User: How does an antibody grip a surface where carboxylates, which are costly to strip of water, sit beside greasy side chains? The target is a MoaD/ThiS family protein from Sphingomonadaceae, and the binder is an Fv.

Target: MTEVQIELCGRLADQLGRQISAVVPDRGLAVEGLLATLSTTFPPLEVPIASGRIKVCVNDEIVSQDYVVQPQDEVALFPPVSGG

Starting Fv: VH: QVQLVQSGGEVKKPGASVKVSCKASGYTFTDHRISWVRQAPGQGLEWMGWINPNRGNTNYEQKFQGRVTMTTDTSTGTAYMELRSLTSDDTAVYYCARAAAFEGYDFINRTMDVWGQGTTVTVSS VL: DIQLTQSPDSLAVSLGERATINCKSSQSLYQSDIGKNLLAWYQQKPGQPPKLLIYWASTRLSGVPDRFSGSGSGTDFTLTISSLQAEDVAVYYCQQGLRRSKTFGGGTKVDIK

Co-folded model of the target and the binder:
Amino acid sequence: MTEVQIELCGRLADQLGRQISAVVPDRGLAVEGLLATLSTTFPPLEVPIASGRIKVCVNDEIVSQDYVVQPQDEVALFPPVSGG
Amino acid sequence: QVQLVQSGGEVKKPGASVKVSCKASGYTFTDHRISWVRQAPGQGLEWMGWINPNRGNTNYEQKFQGRVTMTTDTSTGTAYMELRSLTSDDTAVYYCARAAAFEGYDFINRTMDVWGQGTTVTVSS
Amino acid sequence: DIQLTQSPDSLAVSLGERATINCKSSQSLYQSDIGKNLLAWYQQKPGQPPKLLIYWASTRLSGVPDRFSGSGSGTDFTLTISSLQAEDVAVYYCQQGLRRSKTFGGGTKVDIK
């Protein structure tokens, strides 16, 4: 088990700060499982995760829920980008 | 105010290594990744990879995997790029560049907003 | 990997006239989760490092003159300089940020006619 630093972006950072952490098995954890863990650990993330509004970026690439996060990966969470 | 200042130019022989430094100032060093980009004489830009100073993790372009090592010293705010087993094809200007922060929406522009002045590396016998 | 093809390779434009630079991507750069095209434009003046001008295809970085504009979507993008100034003589590069591996176009040199 390895602690993975998770960057938070936008309004998520306003509520929880720029970084949170989660423990990930050394062989990895699918994004879906990671989001489930974060939903239970951090109450402000529960509704955004349940509604499907959180997007996950791993090593500069937006990834699907099937992607397996490794302990050394750089993970960021963000809400959908509004207007631009 | 935000500034990246690189080490001076170097002349190397084939088979040697070079280590270029990039001193950052004017911002919180650990808030931004540092990318390295090179430019051969008369050629375009080639992205080599980045390092995240917050965790020390790296992401190298496949072409350089196994030959490049990127590191940081957070106490001095300095990034380093070492390229090994040099050939004449490695003659280039090497730039460090600050990647956009993860704060807010800026991380998704995936760009390099502040650049160092460049370091010329010449590989000749 | 995503290939970016710029055209023309070089361009000569009279002072005060419009300069148009094209960048074509081998794959769409539109990211539907964020609603943006992940393409940037850089300017490199002789003897200088590159300077970021535009990100998300059309968003000017703070401090960039409004004569610089970006447009396009998907695979086809354009950088326009509406009234070329002497200080705009440079090579211009597009860069994609969609994939893990960042790639640049081959560059377009802009000179005064």

Model: It needs polar partners for the acids and nonpolar cover for the rest. All structures and outcomes here are model predictions, and none comes from an experiment. HC and LC mark the antibody's heavy and light chains, each numbered sequentially.

At the start, HC R33 forms salt bridges with target D60 and E74, LC K102 with target D60, and LC D33 with target K55. Hydrophobic residues in CDR-H3 and CDR-L1 cover target C9, F78 and V81. This Fv is the template until a better design replaces it.

User: What does LC R100→Y do in CDR-L3?

Model: Predicted affinity is lower. The arginine only grazes target N59 and E61, and the tyrosine design has no reliable pose. A bulky ring may fit poorly beside this polar loop.

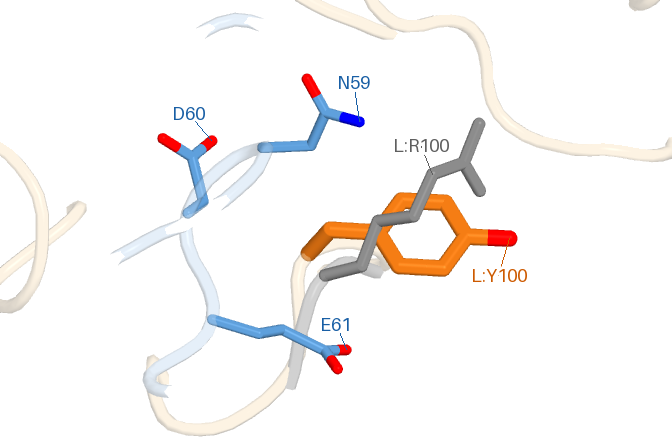
LC R100→Y near target N59, D60 and E61, with the old side chain gray, the new one orange and target residues blue. Only one of the repeated predictions is pictured each time, with dashes for its possible hydrogen bonds; a bond that most other predictions lack is treated as absent in the text.

User: And LC D33→R, in CDR-L1?

Model: It underperforms in silico. The aspartate pairs with target K55 and rests against target I62. The new contacts are uncertain, but reversing the charge plausibly turns attraction to the lysine into repulsion.

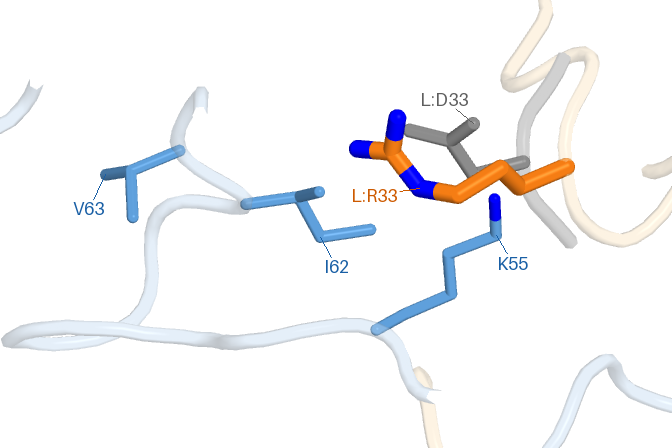
LC D33→R laid onto the template's pose, beside target K55, I62 and V63.

User: What about LC Q31→Y in the same loop?

Model: The modelled interaction gets weaker. Glutamine lies against target I62. A ring might seem a natural partner for isoleucine, but this design cannot be placed with confidence, so the cause stays open.

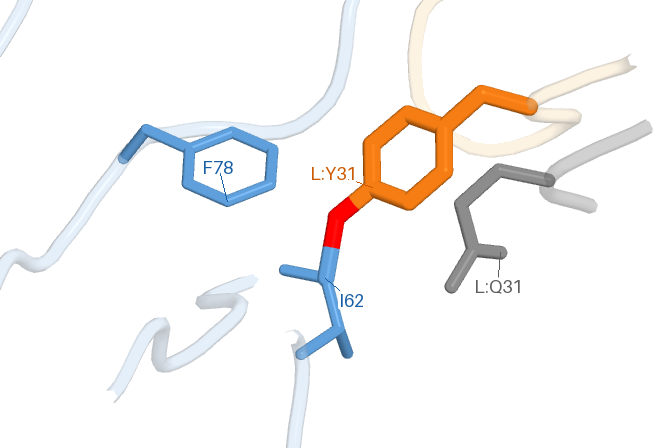
LC Q31→Y with target I62 and F78.

User: How does HC Y105→L fare in CDR-H3?

Model: Predicted binding is about the same, and the template stays. Tyrosine leans on target V81. Leucine could supply similar nonpolar surface, though there is no dependable pose to confirm it.

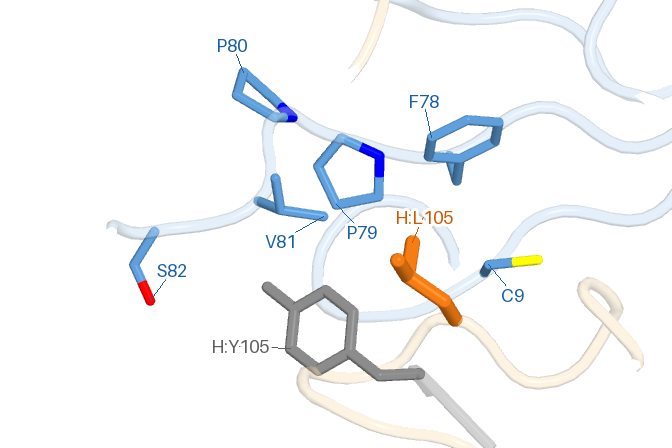
HC Y105→L with target C9 and the stretch from F78 to S82.

User: What happens with LC R100→A?

Model: Predicted affinity is higher, and this design becomes the template. Where arginine merely brushes target N59 and E61, alanine hydrogen-bonds to E61 through its backbone. A small side chain probably lets the main chain approach, which would also account for the tyrosine result.

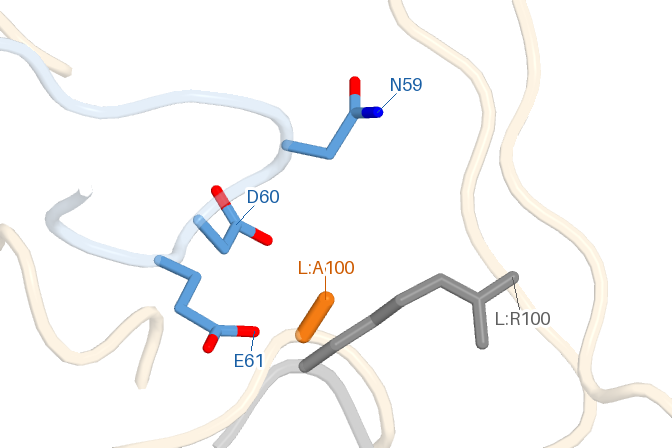
LC R100→A with target N59, D60 and E61.

User: And HC A101→L, in CDR-H3?

Model: The predicted effect is positive, so the swap is carried forward. Neither residue touches the target consistently, and HC Y105 loses the contacts with target G10 and F78 that it has in the preceding template. The contacts do not explain the gain; an effect on loop shape is only a guess.

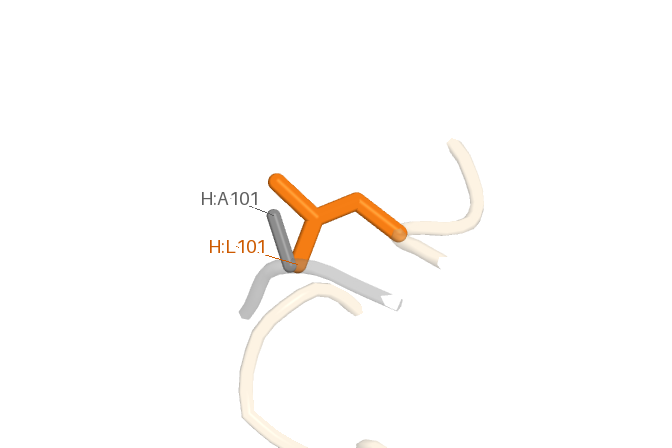
HC A101→L, with the old binder laid onto the new pose and no target residue near enough to draw.

User: What comes of HC F107→Y, further along that loop?

Model: Predicted binding is weaker. Phenylalanine nestles among target C9, C57, A76 and F78. Tyrosine keeps all but C57 and adds a hydrogen bond between its backbone and that of target D60. Elsewhere, HC N57 meets target Q72 and HC I108 meets target F78, while HC R55 leaves target Q5. The hydroxyl may be unwelcome in so nonpolar a patch, outweighing the new contacts.

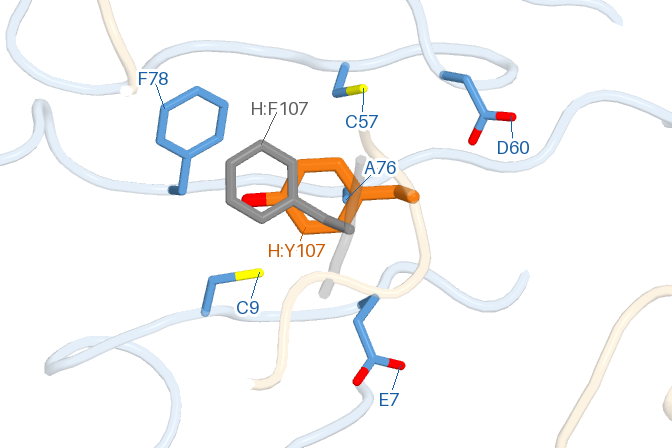
HC F107→Y among target C9, C57, D60, A76 and F78.

User: What about two CDR-H3 swaps together, HC Y105→F/R110→N?

Model: The pair outperforms the template in silico, and both swaps are kept. Phenylalanine settles against target V81, which the tyrosine by now hardly reaches. Asparagine only skims target D60, giving up the arginine's packing there and its hydrogen bond to that residue's backbone.

LC D33 and I34 gain contact with target I62, while HC F107 leaves target A76 and LC R99 loses a salt bridge to target E61. This design alone cannot say which swap matters.

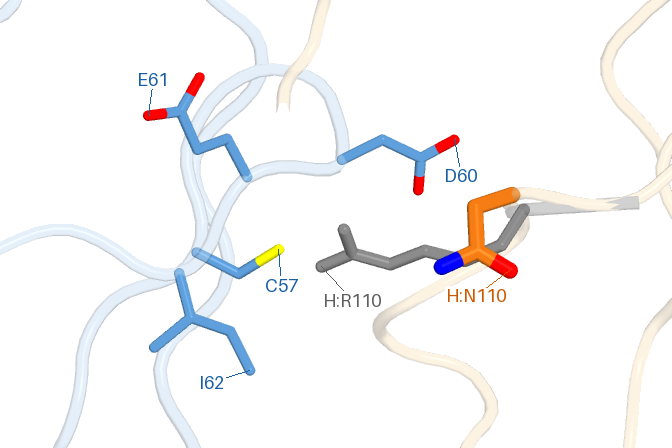
HC R110→N with target C57, D60, E61 and I62.

User: And if HC F105→Y restores the hydroxyl?

Model: Predicted affinity is essentially unchanged, and the template keeps phenylalanine. Either ring sits on target V81. That points to HC R110→N as the source of the previous gain, perhaps because the shorter side chain lets neighboring loops settle.

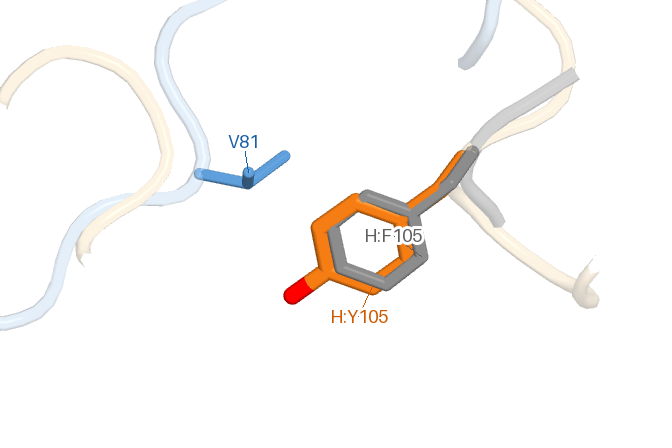
HC F105→Y beside target V81.

User: How does LC I34→F do in CDR-L1?

Model: The modelled interaction gets much weaker. Both side chains touch target I62 and F78, but with phenylalanine, HC I108 and LC D33 come off target I62, and HC R55 comes off target Q5. New hydrogen bonds from HC R55 and N57 to the target backbone at D73 and Q72, respectively, do not compensate, nor does HC F107 regaining target A76. The ring probably crowds its neighbors out of a shared patch.

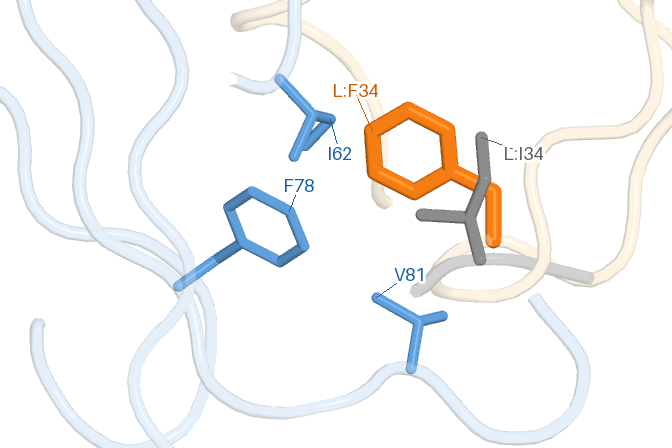
LC I34→F with target I62, F78 and V81.

User: What does HC F105→Y/I108→P do to CDR-H3?

Model: Predicted affinity is far lower, and the pose shifts. Tyrosine leaves target V81 for glancing contact with G10 and P79, while proline lies on target F78 instead of the isoleucine's partner, I62. HC F107 loses target C9, LC D33 loses target F78, and the backbone of HC N109 no longer bonds to target D60. Since the tyrosine swap is neutral alone, suspicion falls on proline.

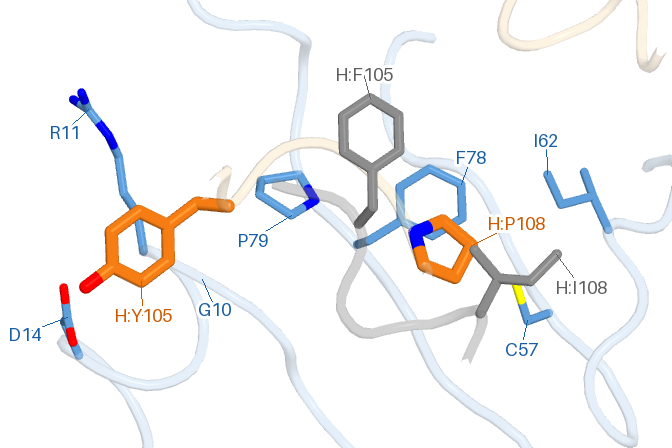
HC F105→Y/I108→P, with the old binder laid onto the new pose, near target G10, I62, F78 and P79.

User: And HC I108→P by itself?

Model: It underperforms by a wide margin in silico, so proline is enough to do the damage. No trustworthy pose emerges. The swap removes the isoleucine that covers target I62, and proline's restricted backbone may also distort the loop.

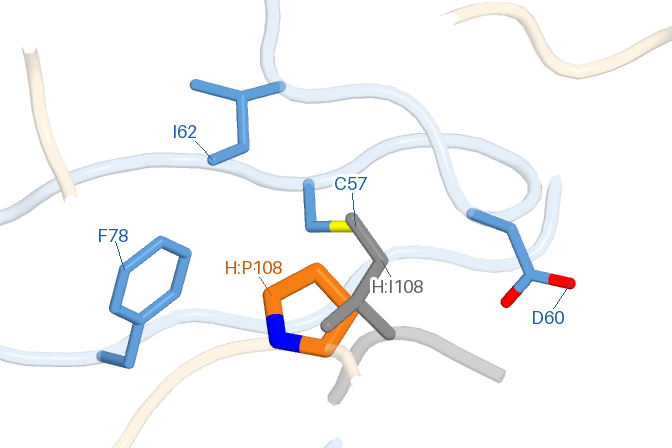
HC I108→P with target C57, D60, I62 and F78.

User: What about LC A100→K, back in CDR-L3?

Model: The predicted effect is strongly negative. Alanine's backbone bonds to target E61, whereas the lysine design's placement is unresolved. Despite the acids nearby, lysine, arginine and tyrosine all trail alanine, suggesting that size matters more than charge here.

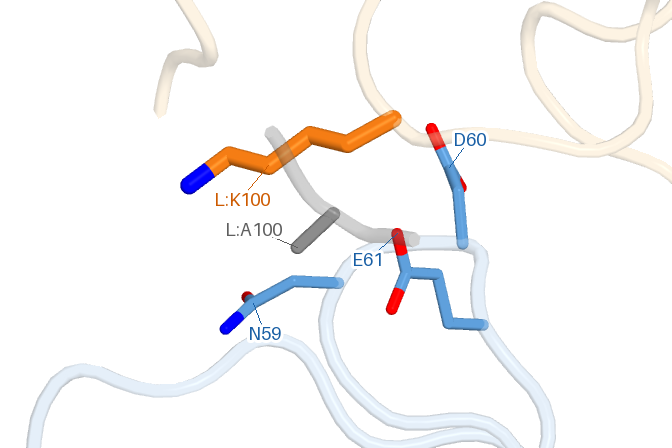
LC A100→K with target N59, D60 and E61.

User: How does HC N57→D fare in CDR-H2?

Model: Predicted binding is much weaker. Asparagine lies against target E74 and hydrogen-bonds to it. The new geometry is uncertain, but aspartate has nearly the same shape, so the likely cause is trading a hydrogen-bond donor for a charge that repels the glutamate.

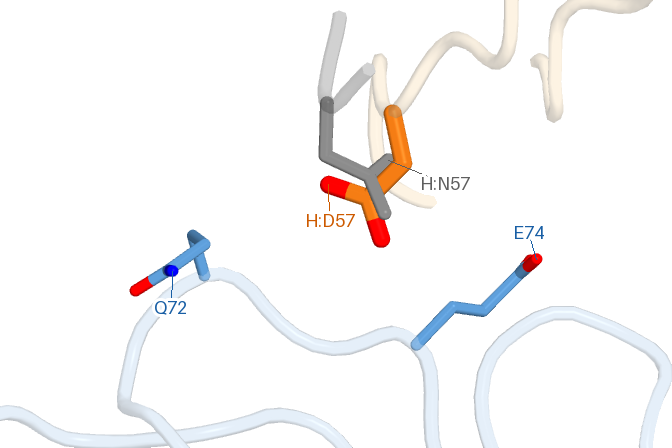
HC N57→D with target Q72 and E74.

User: And HC I108→P/N109→R, in CDR-H3?

Model: The modelled interaction gets far weaker. Arginine forms a salt bridge with target E7, in place of the asparagine's backbone bond to target D60. Proline finds no lasting contact where isoleucine covers target I62. HC F107 trades target C9 for I62, and LC D33 loses both target F78 and its backbone bond with target V81. Proline is already harmful alone, so the arginine's own effect is unclear, beyond failing to rescue it.

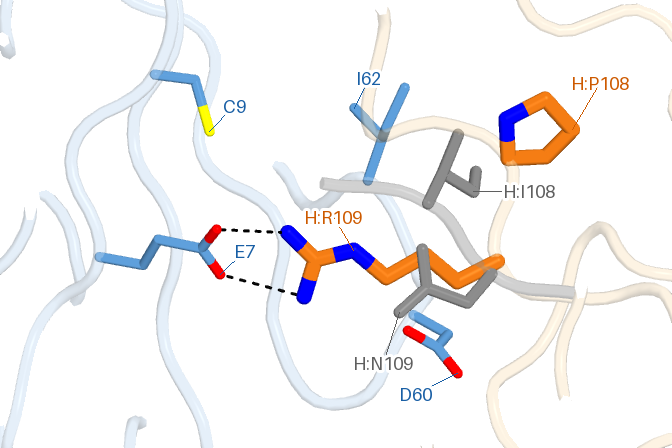
HC I108→P/N109→R with target E7, C9, D60 and I62.

User: Which design comes out best overall?

Model: The one carrying LC R100→A and HC A101→L/Y105→F/R110→N. Its predicted binding is far stronger than that of the starting Fv, and its interface is modelled with moderate confidence.

Final Fv: VH: QVQLVQSGGEVKKPGASVKVSCKASGYTFTDHRISWVRQAPGQGLEWMGWINPNRGNTNYEQKFQGRVTMTTDTSTGTAYMELRSLTSDDTAVYYCARAALFEGFDFINNTMDVWGQGTTVTVSS VL: DIQLTQSPDSLAVSLGERATINCKSSQSLYQSDIGKNLLAWYQQKPGQPPKLLIYWASTRLSGVPDRFSGSGSGTDFTLTISSLQAEDVAVYYCQQGLRASKTFGGGTKVDIK

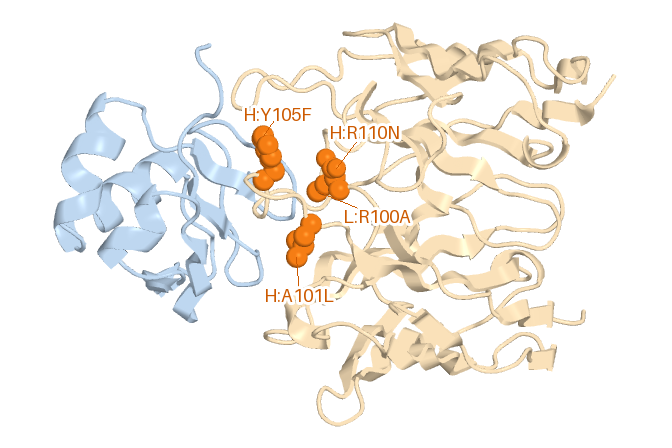
The whole final complex, with the target pale blue, the binder pale orange and side chains that differ from the start as orange spheres.

User: So what does this target want from a binder?

Model: The predictions favor positive charges and hydrogen-bond donors aimed precisely at its acids. HC R33 and LC K102 pair with target D60, and HC R33, N52 and N57 engage target E74, with HC W50 packed alongside. The backbones of HC N109 and LC A100 bond to target D60 and E61, respectively. Target K55 is best met by an acid at LC 33.

For the nonpolar patch, they favor phenylalanine at HC 107 against target C9 and F78, and isoleucines at HC 108 and LC 34 around target I62. HC 105, by target V81, tolerates tyrosine, phenylalanine or leucine. They also prefer a small residue at LC 100, apparently asparagine over arginine at HC 110, and, for unclear reasons, leucine at HC 101.

They argue against proline at HC 108, a hydroxyl on the HC 107 ring, aromatic rings at LC 31 or 34, and like charges facing target E74 or K55. A long basic side chain at LC 100 is also disfavored, however inviting the neighboring acids look.